# Side-chain replacements in a nanobody against a phage coil-containing protein

The starting design is a 119-residue nanobody (VHH) directed at a coil-containing protein from unclassified Caudoviricetes. All structures and binding outcomes described here are computed predictions, not measurements.

Target sequence: MKTPNELRIDLAKSQRMKKTQEKWLHFCKRLEDAGCWNEKTEHEGCKIGDSVNFVESKSTSGGCISFSQRKGIAFAFGENNMVVMYRGEMKRIALGA

Starting design: EVQLVESGGGLVQPGGSLTLSCAASGFTLDDNDVAWYRQAPGKKRELVAGILSDGGTKSMDSVKGRFTISRDNAKNSVYLQMNSLRAEDTAVYYCATYVYRKAQPLAVWGQGTLVTVSS

Predicted starting complex, target first:
């Protein structure tokens, strides 16, 4: 049985990771170097590597914030949040009960 | 239950100050993006200010320099400090965030707190 990080490394070979492979593998390395980590591989059927809808907040030119629904790739699951990669950046998203 | 609760609204004279609170229960805010909105009578709900995951804050031009947003993770809360209040700031103020629940990003809204700016 592969570890969660081994699964992530395998997923880096997928076409969905083509443009972000180096960033994905960089974060895989950081997780491995951090040592033991209490990690789930899924939440509500969403698994490491799956597409995740989330809301991205951005600054606008008028000093306002806009909210846009985006798709990222599930990277990791913790007790109270998940981590999603979007365009090479990691975003922590609160999990509801 | 996943919930946001606003508090701190009230009646204040022009030029006065209020601090609004937005407390989360049933989930951990941590560095989640949180936005404050307001809705004046007869108007659409509009964005006022937000605090982003990197700690950065942004505000609408009409309140810039007057409203400041902050976060206190120990209290699982976000605050809107409102200074130099004007009559046009009169509105019901709401906080909102997104959580991942039921396989999607779900908006969580508070019930709102009324701010009235009047002589």
């Amino acid at each position: 049985m592969k570890t969660p990080n081994e699964l992530r490394i395998d997923l880096a070979k997928s076409q969905r990771m083509k443009k972000t492979q180096e960033k994905w593998l960089h974060f895989c390395k950081r997780l491995e170097d951090a040592g033991c980590w209490n990690e789930k591989t899924e939440h509500e059927g969403c698994k490491i590597g799956d597409s995740v809808n989330f809301v991205e907040s951005k600054s606008t030119s008028g000093g306002c914030i806009s909210f846009s629904q985006r798709k990222g790739i599930a990277f990791a699951f913790g007790e109270n949040n998940m981590v999603v990669m979007y365009r090479g950046e990691m975003k922590r998203i609160a999990l509801g009960a | 239950e996943v919930q946001l609760v606003e508090s701190g609204g009230g009646l204040v004279q022009p030029g006065g100050s209020l601090t609004l609170s937005c407390a989360a229960s049933g989930f951990t805010l941590d560095d989640n993006d949180v936005a404050w909105y307001r809705q004046a009578p007869g108007k659409k709900r509009e964005l006022v200010a937000g605090i982003l995951s990197d700690g950065g804050t942004k505000s609408m031009d009409s309140v810039k320099g007057r409203f400041t947003i902050s976060r206190d993770n120990a209290k699982n809360s976000v605050y809107l400090q409102m200074n130099s209040l004007r009559a046009e700031d009169t509105a019901v103020y709401y906080c909102a965030t997104y959580v991942y629940r039921k396989a999607q990003p779900l908006a969580v809204w508070g019930q709102g707190t009324l701010v009235t700016v009047s002589s």

Residues are numbered sequentially along each chain, not by an antibody scheme. The nanobody sits on a surface made largely of strands. Its third binding loop, CDR3, pairs backbone to backbone with target Ala94 and Gly96 and lies across target Val52 to Val55. CDR1 touches target Ser57, Asn80 and Ala94, while CDR2 and nearby framework residues gather around target Ile65. Each mutant is compared with the parent, meaning the best design so far.

## 1. Tyrosine 100 to glutamine

Replacing tyrosine 100 in CDR3 with glutamine leaves the predicted likelihood of binding about the same. The ring lies against target His43, Val52, Met82 and Leu95, whereas glutamine touches Met82 and Ile93 and hydrogen-bonds to the Asn53 backbone. Backbone pairing survives, and binder Arg101 gains a salt bridge to target Glu44. The ring seems dispensable, but the parent stays.

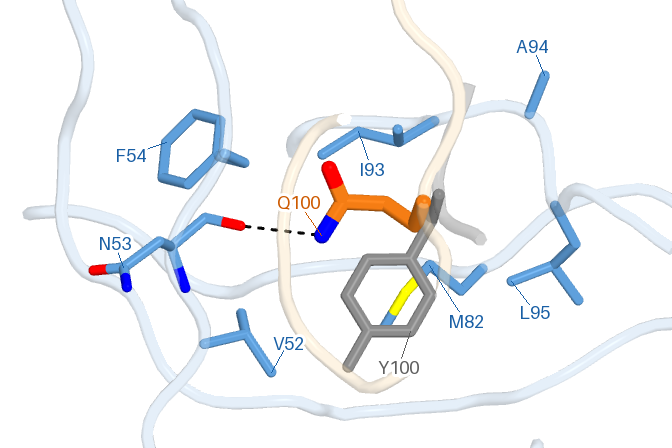
Tyrosine 100 (gray, old) to glutamine (orange, new), with target residues in blue, including Asn53, Met82 and Ile93. In every panel, a dashed line is a polar contact in that particular model; the text counts only contacts that most of the models share.

## 2. Serine 53 to tryptophan

With tryptophan at this CDR2 position, the mutant is less likely to bind, by the model. Serine has no stable target contact here, and the mutant cannot be placed reliably. The bulky ring may be hard to accommodate, though no contacts establish that.

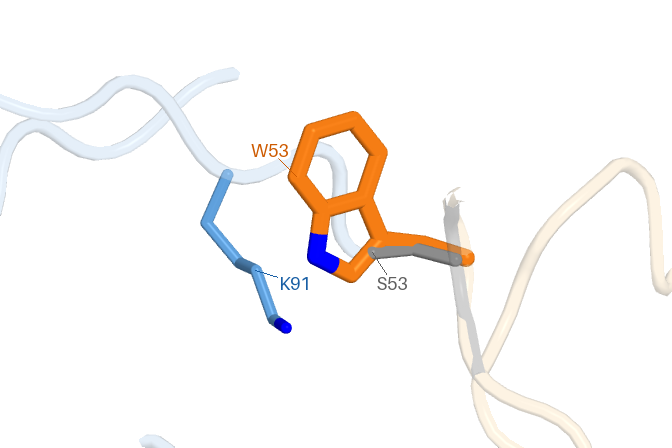
Serine 53 to tryptophan, overlaid on the parent's pose, near target Lys91.

## 3. Serine 53 to glutamate

Glutamate in the same place is about as likely to bind as serine in the prediction. It adds a hydrogen bond to the backbone of target Arg92, perhaps offset by the cost of stripping water from a charged group. Serine is retained.

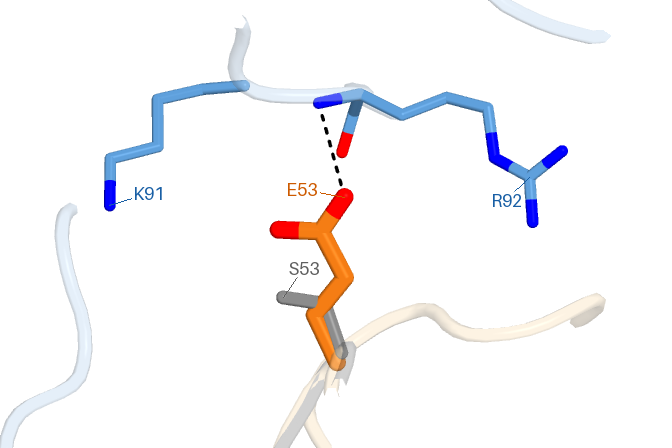
Serine 53 to glutamate, beside target Lys91 and Arg92.

## 4. Aspartate 33 to tyrosine

The model sees little difference when CDR1 Asp33 becomes tyrosine. Aspartate touches and hydrogen-bonds to target Ser57; tyrosine gives up the bond but also reaches target Phe67. The trade appears even, and the parent is unchanged.

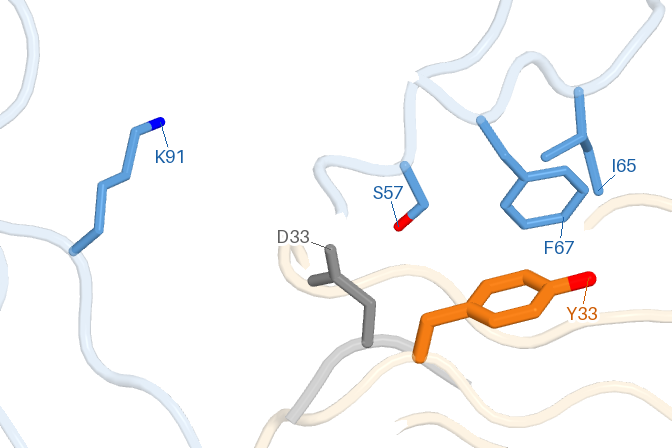
Aspartate 33 to tyrosine, with target Ser57, Ile65, Phe67 and Lys91.

## 5. Proline 105 to asparagine

Asparagine at position 105 makes binding less likely, according to the model. This CDR3 proline rests along target Asn53, Phe54 and Val55, and no dependable arrangement emerges without it. Its ring probably supplies both a nonpolar surface and a restraint on the loop.

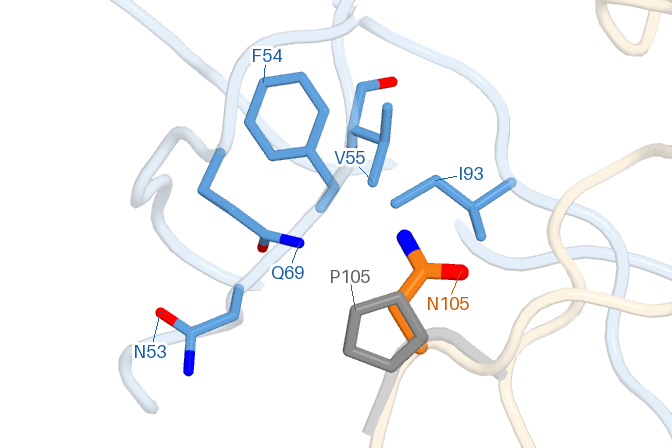
Proline 105 to asparagine, against target Asn53, Phe54 and Val55.

## 6. Tyrosine 100 to threonine

The threonine mutant is more likely to bind, by the model, and becomes the parent. It exchanges tyrosine's broad contacts for packing against target Ile93, keeps the backbone pairing and adds a hydrogen bond to the target Ala94 backbone. Binder Arg101 forms a salt bridge with target Glu44, but it also did so with glutamine, without net benefit. A likelier explanation is that threonine is compact and branched at its beta carbon, a shape that favors an extended backbone.

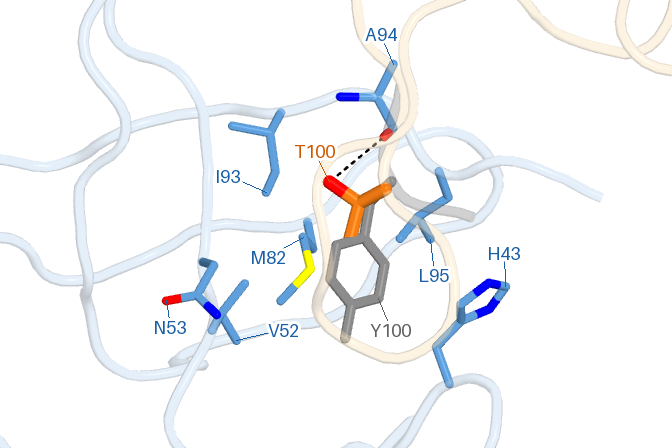
Tyrosine 100 to threonine, among target His43, Met82, Ile93 and Ala94.

## 7. Alanine 103 to valine

Valine at this CDR3 position is predicted to make binding far less likely. In the new parent, alanine nestles against target Cys46 and Val52 while its backbone pairs with Asn53. The mutant has no trustworthy placement, suggesting that this close approach leaves room for little beyond a methyl group.

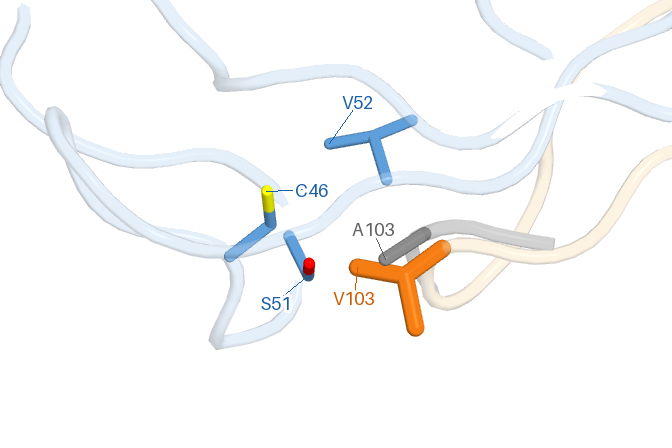
Alanine 103 to valine, beside target Cys46, Ser51 and Val52.

## 8. Alanine 103 to leucine

The leucine mutant is also far less likely to bind, by the model. Alanine's fit against target Cys46 and Val52 again gives way to an uncertain pose. Because leucine branches farther from the backbone than valine, size is a more plausible problem than the position of the branch.

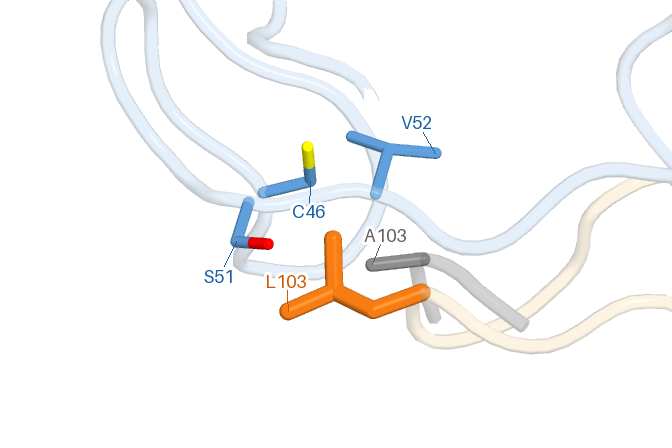
Alanine 103 to leucine, with target Cys46, Ser51 and Val52.

## 9. Leucine 52 to isoleucine

Isoleucine at position 52 in CDR2 raises the predicted likelihood of binding and is carried forward. Leucine touches target Ser57 and Lys58, and its isomer extends that contact to Ser59. Nearby, binder Asp54 gains a salt bridge to target Lys91, although it also approaches the like-charged target Glu56. The altered branching may seat the loop better along the strand.

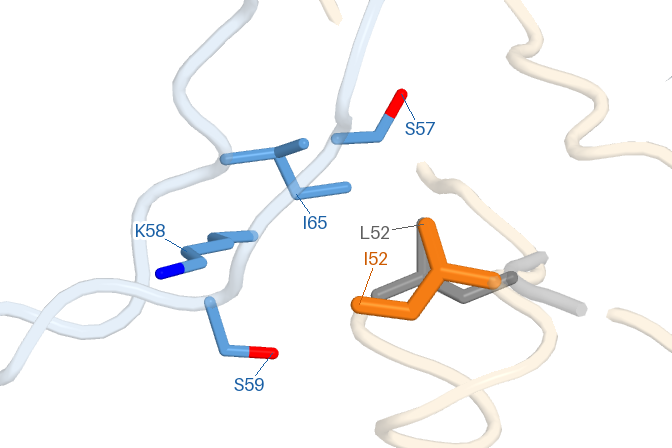
Leucine 52 to isoleucine, with target Ser57, Lys58, Ser59 and Ile65.

## 10. Threonine 100 to valine

By the model, valine here makes the design more likely to bind, so this mutant is the new parent. Swapping a hydroxyl for a methyl removes the side-chain hydrogen bond to target Ala94 but adds Met82 to the Ile93 contact, with backbone pairing intact. The same branched shape in nonpolar form probably suits these hydrophobic neighbors. Elsewhere, binder Ile52 reaches target Ile65, and binder Ser53 pairs with the target Ser57 backbone.

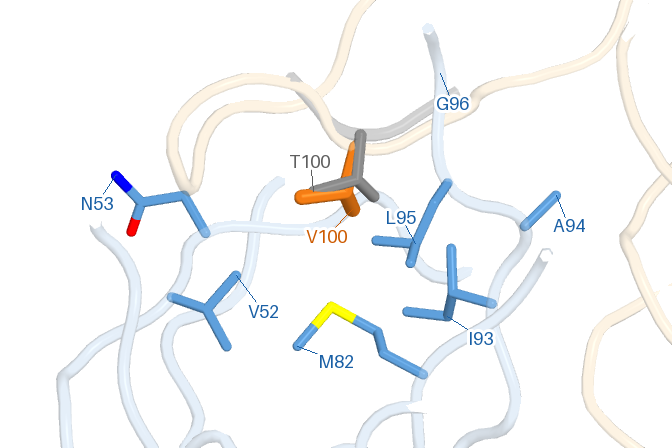
Threonine 100 to valine, among target Met82, Ile93, Ala94 and Gly96.

## 11. Lysine 58 to tyrosine

Changing the binder's Lys58 in CDR2 to tyrosine lowers the modelled chance of binding. Lysine lies against target Gly63 and Ile65, while tyrosine keeps only Ile65. Binder Leu47 and Ile52 both lose touch with that isoleucine, and Ile52 also leaves target Ser59, so the rigid ring may disturb its neighbors' packing.

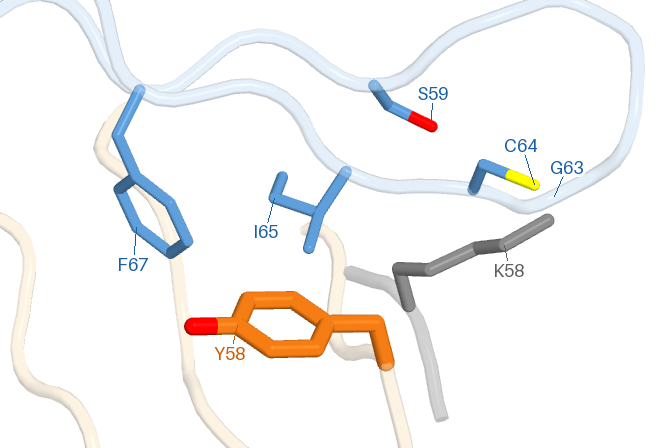
Binder lysine 58 to tyrosine, near target Ser59, Gly63 and Ile65.

## 12. Tyrosine 98 to proline

Proline at position 98 leaves the design far less likely to bind in the prediction. The parent's CDR3 tyrosine leans on target Val55, and the mutant finds no convincing pose. Proline removes the aromatic ring and the backbone amide hydrogen, and restricts the chain; any of these could matter.

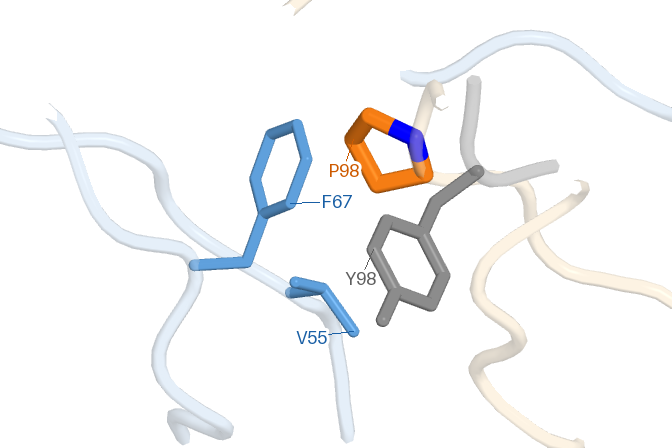
Tyrosine 98 to proline, with target Val55 and Phe67.

## 13. Valine 99 to tryptophan

The model rates the tryptophan mutant far less likely to bind. In CDR3, valine lies along target Ala94, Leu95 and Gly96. Tryptophan loses Ala94 and the nanobody shifts, breaking CDR1 hydrogen bonds to target Asn80 and Ala94 and separating binder Val2 from target Gly96. Excess bulk at one site seems to pry neighboring contacts apart.

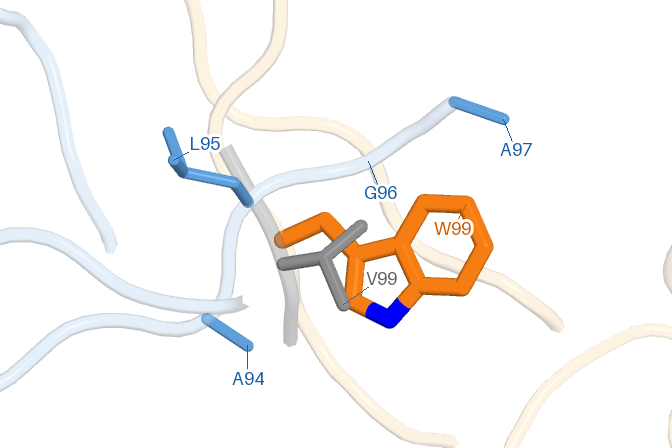
Valine 99 to tryptophan, along target Ala94 to Ala97.

## 14. Phenylalanine 27 to glycine

Removing this CDR1 side chain leaves the predicted chance of binding essentially unchanged. Phenylalanine touches target Ala94, whereas glycine only grazes Asn80. Binder Thr28 loses its hydrogen bond to target Asn80, among other losses, while binder Glu1 picks up target Ala97. This region appears forgiving, but the replacement is not kept.

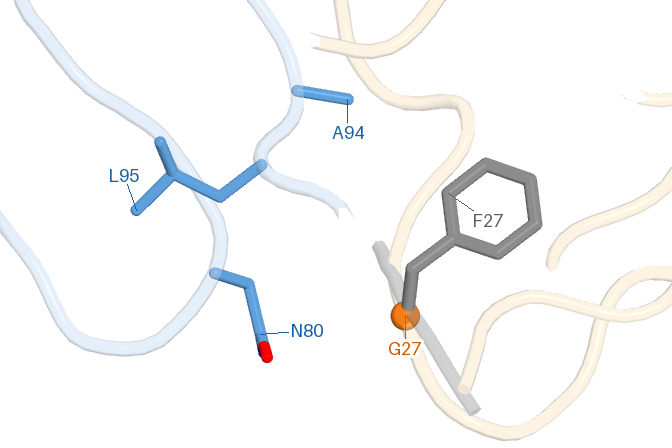
Phenylalanine 27 to glycine, near target Asn80, Ala94 and Leu95.

## 15. Aspartate 30 to isoleucine

With isoleucine at position 30 in CDR1, binding is about as likely as before, by the model. Aspartate's hydrogen bond to target Asn81 and salt bridge to Arg92 disappear, and isoleucine makes no lasting contact. New packing by binder Thr28 and Asp31 may compensate, or the salt bridge may contribute little. The parent stands.

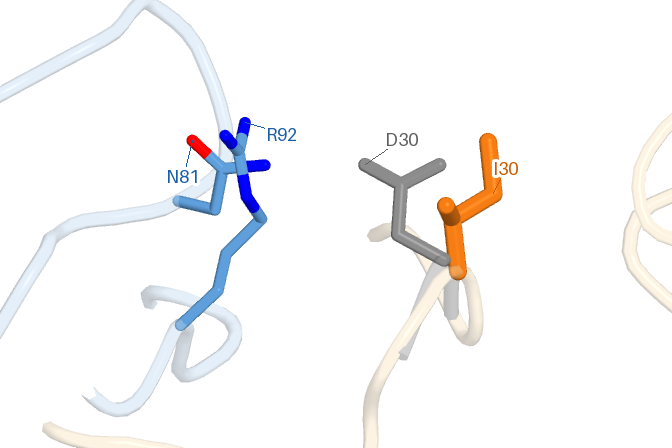
Aspartate 30 to isoleucine, beside target Asn81 and Arg92.

## 16. Isoleucine 52 to alanine

Trimming Ile52 to alanine gives a mutant predicted to be less likely to bind. Isoleucine spans target Ser57, Lys58, Ser59 and Ile65, but alanine just brushes Ser57. Binder Ser53 also loses its backbone bonds to that serine, and binder Leu47 parts from target Phe67. The larger side chain probably helps hold CDR2 in position.

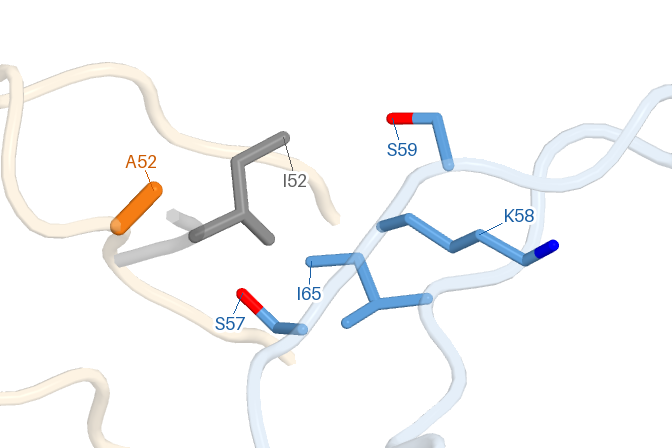
Isoleucine 52 to alanine, with target Ser57, Lys58, Ser59 and Ile65.

## 17. Tyrosine 98 to isoleucine

Binding becomes far less likely, by the model, when Tyr98 is replaced with isoleucine. Where tyrosine rests on target Val55, the mutant cannot be positioned with confidence. Isoleucine keeps the amide hydrogen that proline lacks, so the two results together suggest that the tyrosine side chain itself matters, for packing or for loop shape.

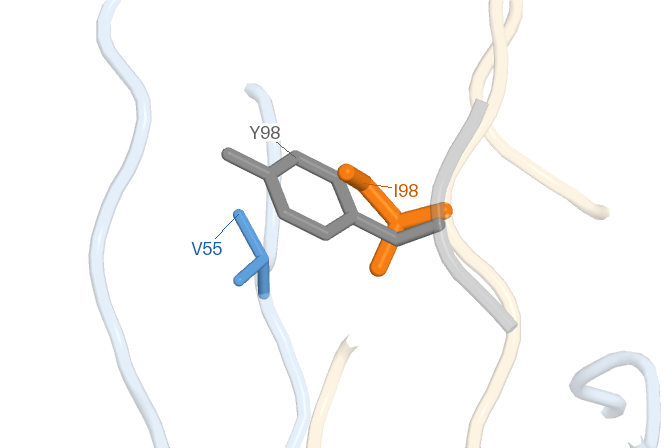
Tyrosine 98 to isoleucine, beside target Val55.

## 18. Serine 53 to histidine

Histidine at position 53 makes no appreciable difference to the predicted likelihood of binding, and serine stays. In this parent, serine hydrogen-bonds to target Ser57 through both backbone and side chain, while histidine holds no steady contact. The contacts do not explain why that loss is tolerated.

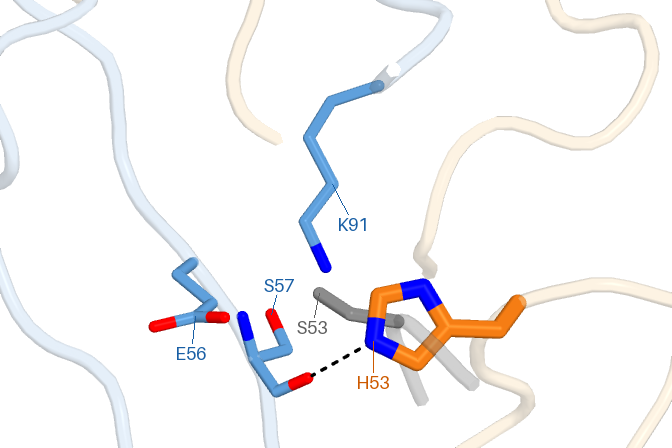
Serine 53 to histidine, near target Glu56, Ser57 and Lys91.

## The resulting design and what the target favors

The best design carries leucine 52 to isoleucine and tyrosine 100 to valine, the latter by way of threonine. By the model, it is far more likely to bind than the start, although confidence in its predicted interface is moderate.

Final sequence: EVQLVESGGGLVQPGGSLTLSCAASGFTLDDNDVAWYRQAPGKKRELVAGIISDGGTKSMDSVKGRFTISRDNAKNSVYLQMNSLRAEDTAVYYCATYVVRKAQPLAVWGQGTLVTVSS

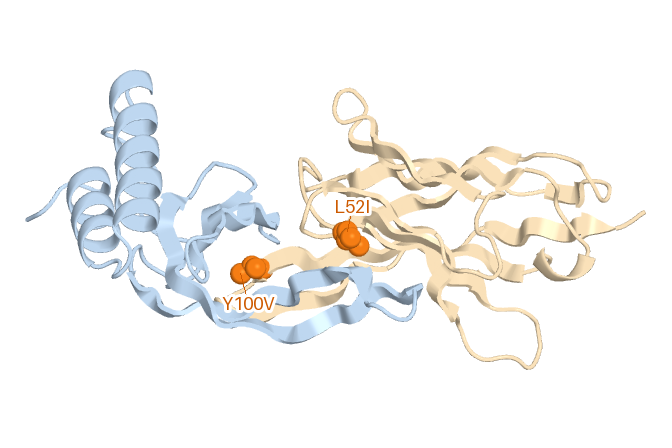
The whole final complex, with the target pale blue, the binder pale orange and its changed side chains, Ile52 and Val100, as orange spheres.

The predictions favor an interface carried by a closely fitted CDR3, its backbone paired with target Asn53, Ala94 and Gly96. Binder position 100 does best with a compact, beta-branched, nonpolar side chain against target Met82 and Ile93. Around it, the model prefers aromatic Tyr98, modestly sized Val99, tiny Ala103 and rigid Pro105. In CDR2, it favors branched, hydrophobic Ile52 along target Ser57 to Ser59, and the binder's flexible Lys58 beside target Ile65.

Binder positions 27, 30 and 33 tolerate the replacements tried, and 53 accepts glutamate or histidine, so an individual hydrogen bond or salt bridge is a poor guide to the outcome. The predictions argue against added bulk at 99 or 103, tryptophan at 53, tyrosine at 58, shrinking 52, and giving up Tyr98 or Pro105.